Student: The target is a hydrogenase maturation protease from an Anaerolineae bacterium. Its sequence, possibly a single domain, is: MTGAGDTLVLGIGNVLLADEGVGVHVATLLEGRLAGVPGLSVLDGGTLGLELLGPIEDAQQLIVVDCMRAGRAAGSVTVLRDREATEWTTGRVTAHDLGLPSVFALAQLRGWQPRRVAVVGVEPDRLEPSLSLSPPVERGALEAAEQVMDLLRQWEVLSPKPADRLRNGPATPAAPPLGDR

The starting minibinder is: PRRYKLNIHVRDGRLRGLALVDEDGNVIDESAPLDLDADSPEAVESAQAYHEFLQRKYPRARISERVVVLD

Predicted structure:
């Protein structure tokens, strides 16, 4: 990763519990696509707790990718921003790391004041031990990756998406048919 | 301590191997070849057992797991 991150994309979850690992899967998908972008780090945080405090506190802009039970169909992607994102991340202390304070809540107590926070959540279907995502969450992971890319464009961390171009562009106008007058 | 990744290599729905990789992508340690259904308890147990083995062999390493689909 180049540069101390102004922006952090953080994937969290346990890849040994099927869809619970979707955040890490998304971070893995994005790692190559976002390599070398100035001021941007992608971190697969797994189930790590306090080890994330440093990377989080260094970030001025944070995108968290995780599984999220929002009462929607399996594989659905929900994007939360700013106050809603902060409230969701703080409220998860007991879901991921029982007995320890939320790393996000601790960062706030230590003075972390990010400019922007977002959560990209994928509704799980299957949480039992498995190395595979369920089919709907596999699709949700791809959608979640694109939502992260869109947020990074909105935050001007990435350049705007290229316009439809040469492969779909109009053919060069043909010369008039020789046979027609 | 540097961060390392335990790559859980999956192809065609099957666990094929496990590799400890540093931040530069260098393979530091790897399992023998595997062929286990990725949905099976044996595949999960193999990944867990190898992670525990690596923690003993490299006690200062910080290891996170990820699934790498090989296609």
């Amino acid at each position: 990763m180049t540069g101390a991150g102004d922006t952090l994309v953080l994937g969290i979850g346990n890849v040994l519990l099927a869809d619970e690992g979707v955040g890490v899967h998304v971070a893995t998908l994005l790692e190559g696509r976002l390599a070398g972008v100035p001021g941007l780090s992608v971190l697969d945080g797994g189930t790590l707790g306090l080890e994330l405090l440093g990377p989080i506190e260094d970030a001025q802009q944070l995108i968290v990718v995780d599984c999220m039970r929002a009462g929607r169909a399996a594989g659905s992607v929900t994007v939360l921003r700013d106050r809603e994102a902060t409230e969701w991340t703080t409220g998860r202390v007991t879901a991921h790391d029982l007995g320890l304070p939320s790393v996000f809540a601790l960062a706030q107590l230590r003075g972390w004041q990010p400019r922007r926070v977002a959560v990209v959540g994928v509704e799980p279907d299957r949480l039992e031990p498995s190395l595979s995502l369920s089919p709907p969450v596999e699709r949700g992971a791809l959608e979640a990756a694109e939502q992260v890319m869109d947020l990074l464009r909105q935050w001007e961390v990435l350049s705007p998406k290229p316009a439809d171009r040469l492969r779909n562009g109009p053919a060069t106008p043909a010369a008039p048919p020789l046979g027609d007058r | 301590p540097r961060r390392y990744k335990l790559n859980i290599h999956v192809r065609d729905g099957r666990l094929r191997g496990l590799a400890l990789v540093d931040e530069d992508g260098n393979v530091i340690d790897e399992s023998a070849p595997l062929d286990l259904d990725a949905d099976s308890p044996e595949a999960v147990e193999s990944a867990q057992a190898y992670h525990e083995f690596l923690q003993r062999k490299y006690p200062r390493a910080r290891i996170s797991e990820r699934v790498v689909v090989l296609d």

Where does it sit?

Tutor: Against target loops bearing Val15, Leu16 and Arg126 to Ser132, a strand bearing Asp44, and helices bearing His25, Glu31 and Glu51. All structures and binding changes here are model predictions, and nothing has been measured.

Student: What does mutating the binder with Ile8→Phe + Asp39→Leu do? Ile8 packs against target Leu131. Asp39 forms a salt bridge with target Arg126 and hydrogen bonds with Ser130 and Ser132.

Tutor: Computed binding goes down sharply, and the mutant has no reliable placement. Leucine cannot make those polar bonds, though either mutation could be responsible.

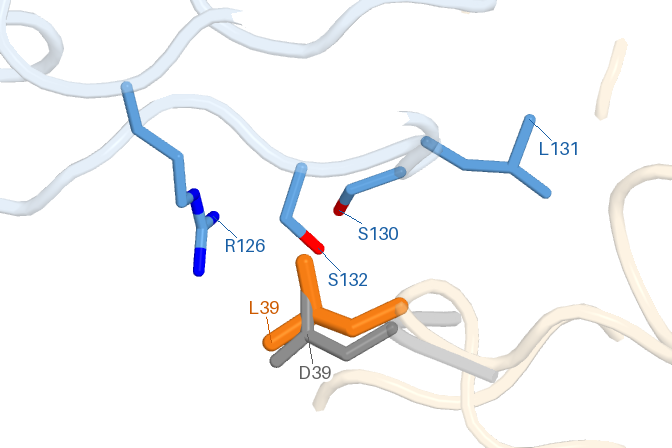
Asp39→Leu, overlaid on the starting pose, near target Arg126, Ser130 and Ser132, with the old side chain gray, the new orange and target residues blue. Dashes in these pictures mark polar contacts in a single prediction; the description keeps to bonds found in a majority of the models.

Student: And Ile8→Leu, at that same contact with target Leu131?

Tutor: It is predicted to bind more weakly. Leucine still touches Leu131, so the contacts offer no explanation.

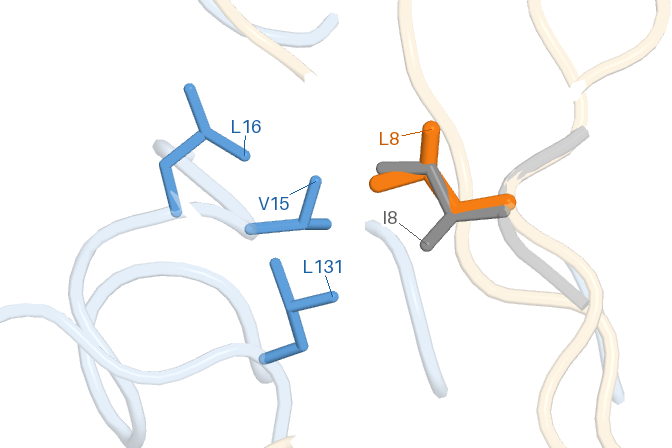
Ile8→Leu beside target Val15, Leu16 and Leu131.

Student: What about Ile8→Pro?

Tutor: The predicted effect is strongly negative, and the binding pose becomes uncertain. Proline lacks a backbone NH and probably disrupts the binder's first strand.

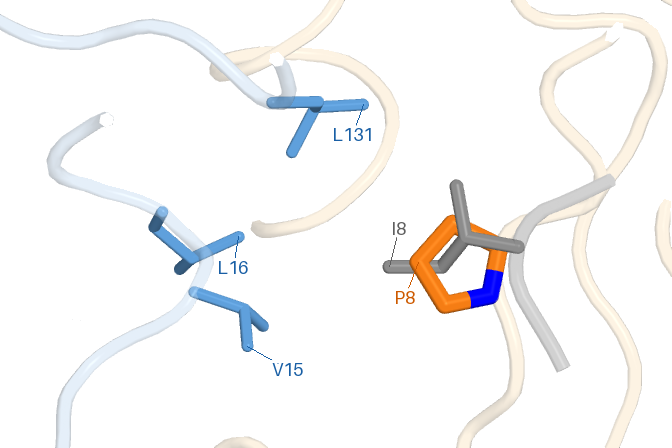
Ile8→Pro beside target Val15, Leu16 and Leu131.

Student: Arg3→His + Asp39→Tyr? Arg3, on the first strand, grazes target Leu43, Glu51 and Pro55, while Asp39 makes its polar bonds from a loop.

Tutor: This is expected to be a much weaker binder. His3 finds no lasting contact, and Tyr39 merely rests against target Arg126 and Ser132. Losing the salt bridge and hydrogen bonds is a plausible cause.

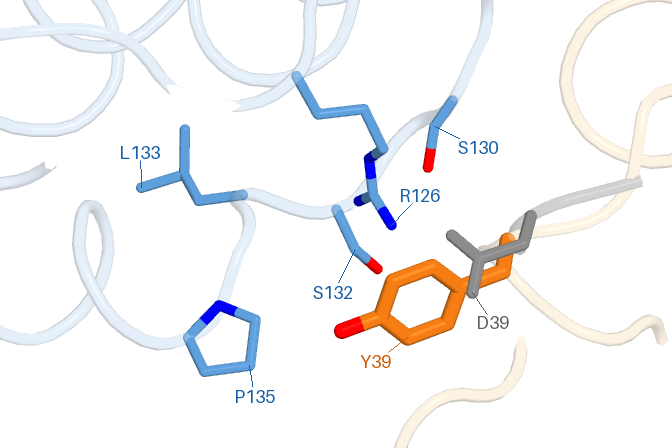
Asp39→Tyr near target Arg126, Ser130 and Ser132.

Student: Arg3→Lys + Glu65→Asp? Besides Arg3's light contacts, this involves Glu65, on the fourth strand against target Leu16.

Tutor: Computed binding hardly moves. Lys3 makes no steady contact, and Asp65 only brushes Leu16 and its surroundings. Both keep their charge, and perhaps little is at stake. The starting design remains the current lead.

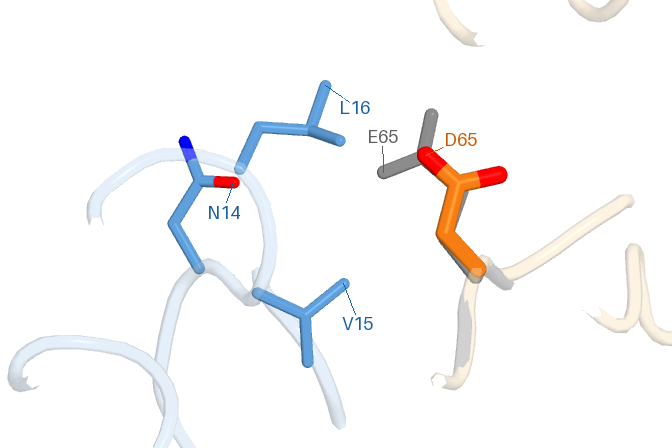
Glu65→Asp near target Val15 and Leu16.

Student: Glu65→Asn + Arg66→Val? Glu65 touches target Leu16, and neighboring Arg66 pairs with target Glu31.

Tutor: Computed binding goes down. Asn65 hydrogen-bonds to target Asp44's backbone and Val66 meets target Val15, but the salt bridge goes. Binder Val68 takes over Val67's contacts, suggesting that the strand slips.

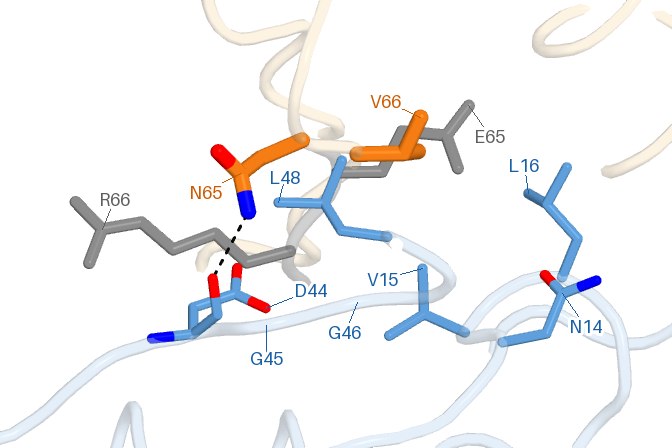
Glu65→Asn + Arg66→Val near target Val15, Leu16 and Asp44.

Student: Lys5→Asn + Arg66→Met? Both original residues form salt bridges with target Glu31.

Tutor: The mutant is predicted to bind far more weakly, without a dependable pose. Leaving Glu31 with neither positive partner may be why.

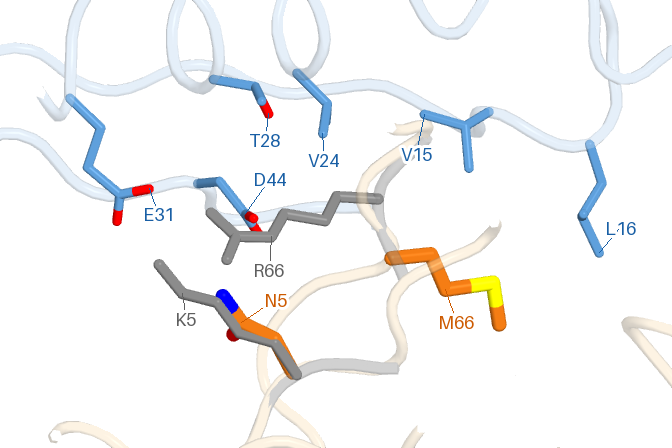
Lys5→Asn + Arg66→Met, overlaid on the starting pose, near target Thr28 and Glu31.

Student: And Arg66→Lys alone, opposite target Glu31?

Tutor: The predicted effect is large and negative. Lysine keeps the salt bridge, although binder Glu65 loses touch with target Leu16. Charge alone seems insufficient, and the contacts don't explain why this fares worse than the valine-containing mutant.

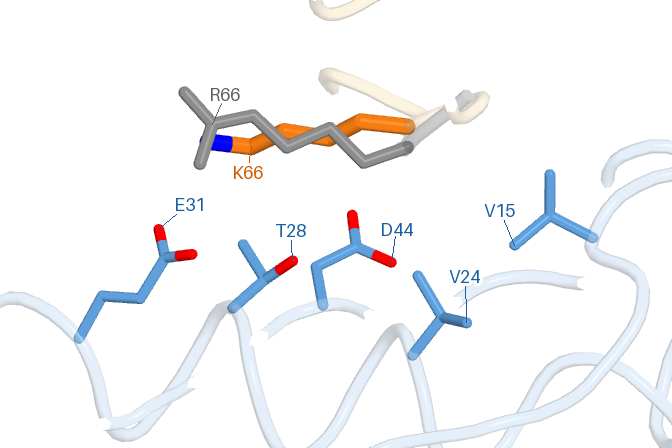
Arg66→Lys near target Thr28 and Glu31.

Student: What does Glu65→Met do where glutamate lies against target Leu16?

Tutor: Computed binding goes up, making this the current lead. Methionine also packs on Leu16, and its long, uncharged side chain probably suits that greasy surface better.

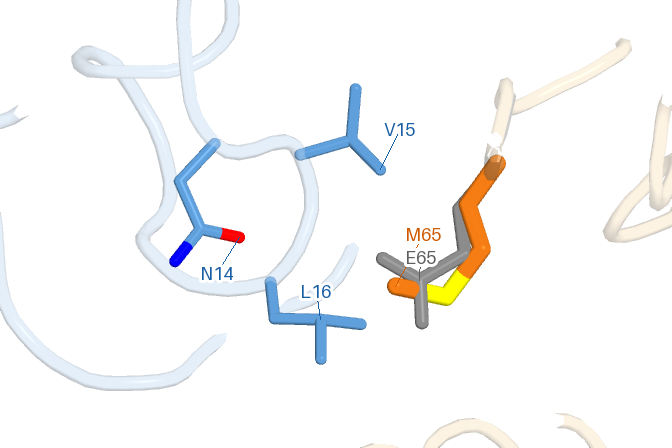
Glu65→Met beside target Val15 and Leu16.

Student: Ile8→Asp + Arg62→Leu? In this lead, Ile8 only grazes target Val15, Leu16 and Leu131. Arg62, on the fourth strand, packs and forms a salt bridge with target Glu51.

Tutor: Predicted binding is about the same, so neither is kept. Asp8 skims the target, and Leu62 touches Glu51 without a salt bridge. Either that bridge and a greasy position 8 are dispensable, or the effects cancel.

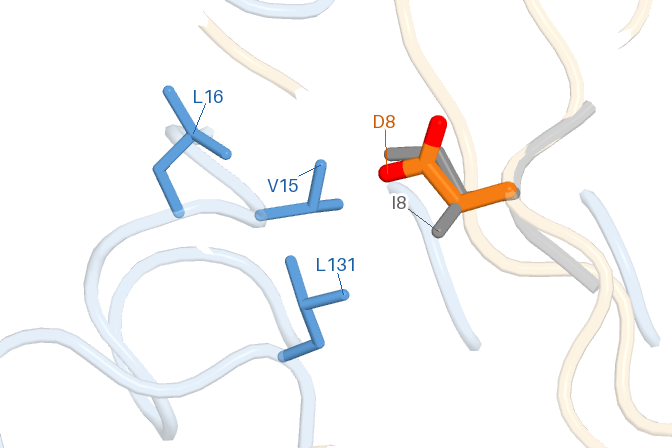
Ile8→Asp near target Val15, Leu16 and Leu131.

Student: Leu15→Ala + Asp39→Tyr? Binder Leu15, on the second strand, packs against target Leu131, and Asp39 bonds with target Arg126 and Ser130.

Tutor: Computed binding goes down steeply. Alanine scarcely reaches Leu131, and tyrosine again swaps polar bonds for simple packing. Both losses could contribute.

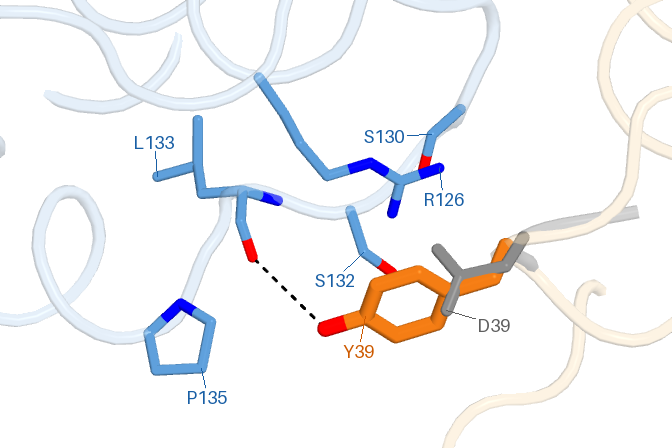
Asp39→Tyr near target Arg126, Ser130 and Ser132.

Student: Arg3→Phe + Leu54→Ala? Arg3 brushes target Leu43, Glu51 and Pro55, while Leu54, in the binder's helix, has no steady target contact.

Tutor: This is expected to be a stronger binder and becomes the current lead. Phe3 packs against target Leu43, Leu52 and Pro55, and Ala54 stays out of contact. An aromatic ring on that hydrophobic patch is the likely reason, though neither mutation is assessed alone.

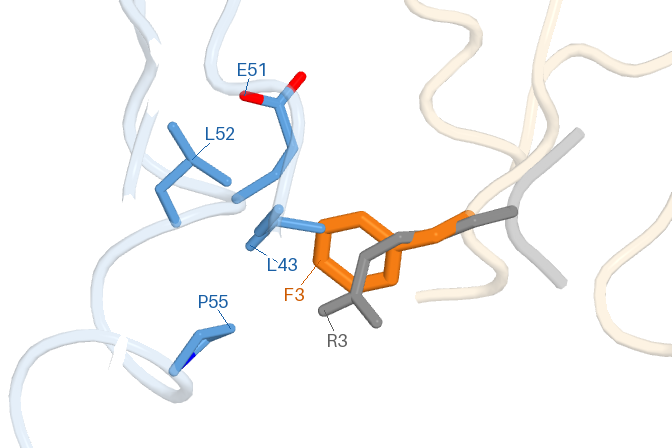
Arg3→Phe among target Leu43, Glu51, Leu52 and Pro55.

Student: Ala38→Asp? This loop residue makes a backbone-to-backbone hydrogen bond with target Leu131.

Tutor: The predicted effect is neutral, and the lead stands. Aspartate adds some packing on Leu131 and keeps the bond, which needs no particular side chain.

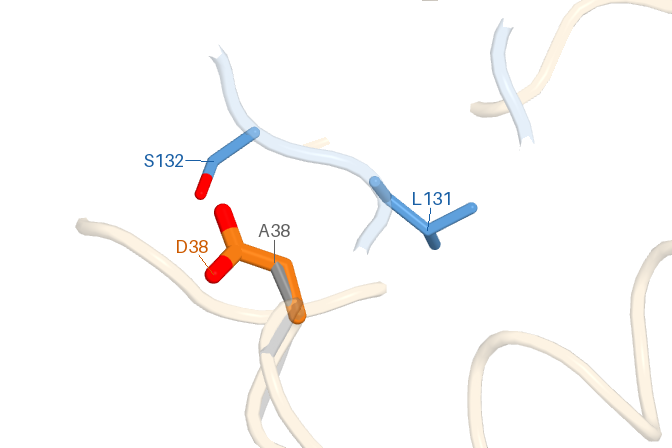
Ala38→Asp beside target Leu131 and Ser132.

Student: Gln48→Met, where the binder's helix touches target Leu16?

Tutor: Computed binding holds level, so glutamine stays. Methionine makes the same contact, and extra greasiness apparently adds little here.

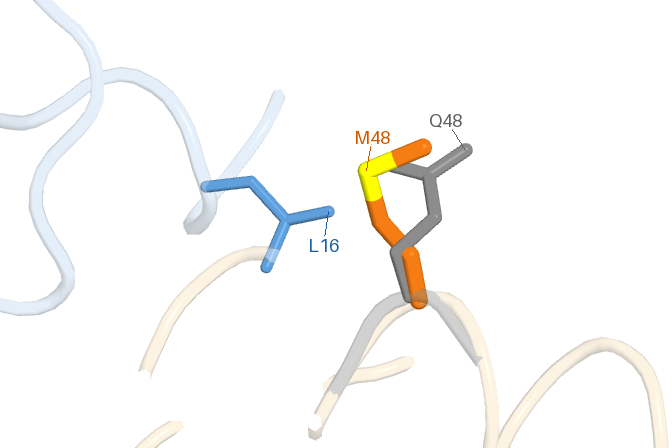
Gln48→Met beside target Leu16.

Student: Ser64→Thr? This fourth-strand serine packs against target Asp44 and hydrogen-bonds to it.

Tutor: Little changes in predicted binding, and the lead stays. Threonine keeps the hydrogen bond and reaches target Leu48, but binder Arg62 loses its bond to target Gly45's backbone, possibly an even trade.

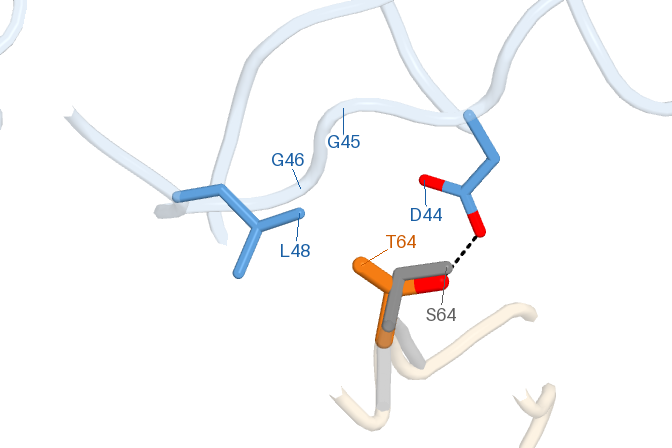
Ser64→Thr near target Asp44, Gly45 and Leu48.

Student: Arg62→Ala + Ser64→Thr? Besides that Gly45 bond, Arg62 now packs against target Glu51 and Leu52, while Ser64 holds target Asp44.

Tutor: The mutant is predicted to bind more tightly and becomes the current lead. Ala62 touches target Leu48 and Glu51. Thr64 bonds to Asp44's side chain and backbone and nestles against Gly45, Gly46 and Leu48, which binder Phe3 now reaches too. Since threonine alone is neutral, removing the bulky arginine probably lets the strand settle closer.

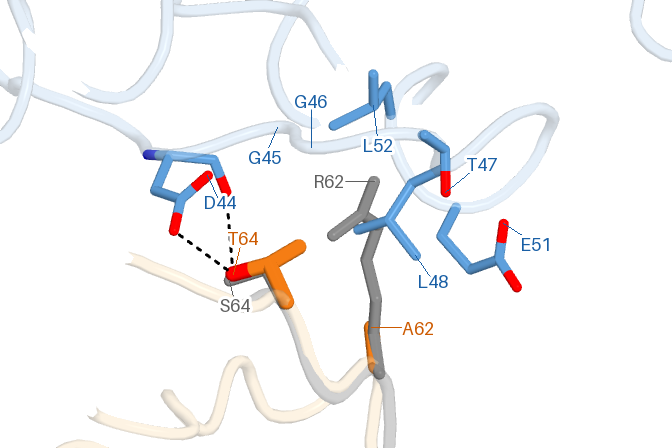
Arg62→Ala + Ser64→Thr near target Asp44, Gly45, Leu48 and Glu51.

Student: Pro1→Arg + Val67→Phe? Pro1 touches target Glu51, and Val67, on the fourth strand, packs against target Val15 and His25.

Tutor: This is expected to be a far weaker binder. Arg1 touches Glu51 without a salt bridge. Phe67 adds contacts with target Leu131 and Leu133, but binder Val44 loses target Leu16. The ring may wedge the surfaces apart, though Arg1 could share the blame.

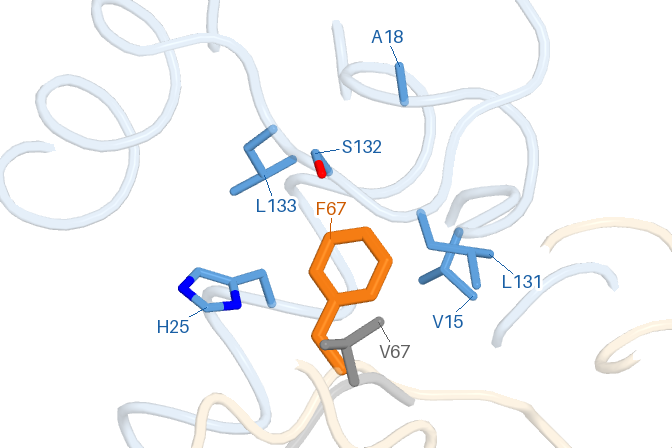
Val67→Phe among target Val15, His25, Leu131 and Leu133.

Student: Lys5→Asn + Thr64→Arg? Lys5 pairs with target Glu31, and Thr64 sits against the target's Asp44 to Leu48 stretch.

Tutor: Computed binding goes down markedly. Asn5 makes no steady contact. Arg64 keeps the backbone bond to Asp44 but loses the side-chain bond and the packing on both glycines. The lost salt bridge and the added bulk are both plausible causes.

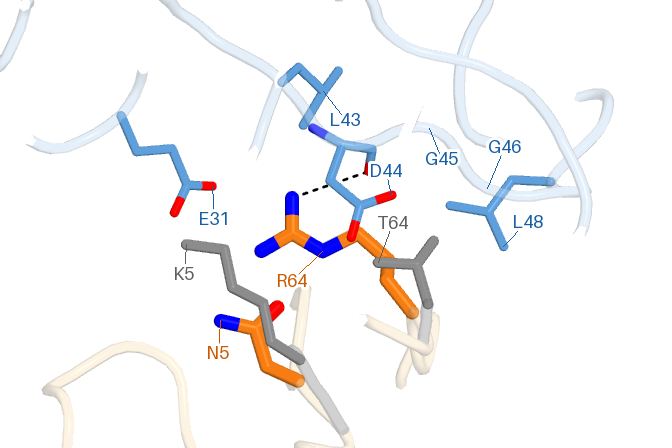
Lys5→Asn + Thr64→Arg near target Glu31, Asp44 and Leu48.

Student: Which design comes out best overall?

Tutor: The one carrying Arg3→Phe + Leu54→Ala + Arg62→Ala + Ser64→Thr + Glu65→Met. It is predicted to bind much more tightly than the start, with a confidently modelled interface: PRFYKLNIHVRDGRLRGLALVDEDGNVIDESAPLDLDADSPEAVESAQAYHEFAQRKYPRAAITMRVVVLD

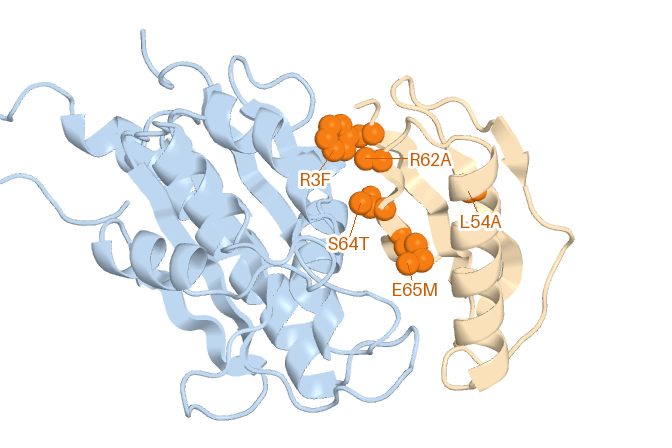
The final complex, with the target pale blue, the binder pale orange and the mutated side chains as orange spheres.

Student: So what does this target want from a binder?

Tutor: The predictions favor hydrophobic side chains on its greasy patches: Phe3 against target Leu43, Leu48 and Pro55, Met65 against Leu16, and Val67 against Val15 and His25. Binder Ile8, Leu15, Ala43 and Val44 gather around target Leu131. Beside the target's Asp44 to Leu48 stretch, the preference is for small residues, Ala62 together with hydrogen-bonding Thr64.

They also favor keeping the charged anchors: Asp39 for target Arg126 and its nearby serines, and Lys5 and Arg66 for target Glu31. Binder positions 38 and 48 look more tolerant.

They argue against proline or leucine at binder position 8 and lysine at 66. Replacing Asp39 or Lys5, shrinking Leu15 and adding bulk at 64 or 67 also look risky, although that evidence comes only from paired mutations.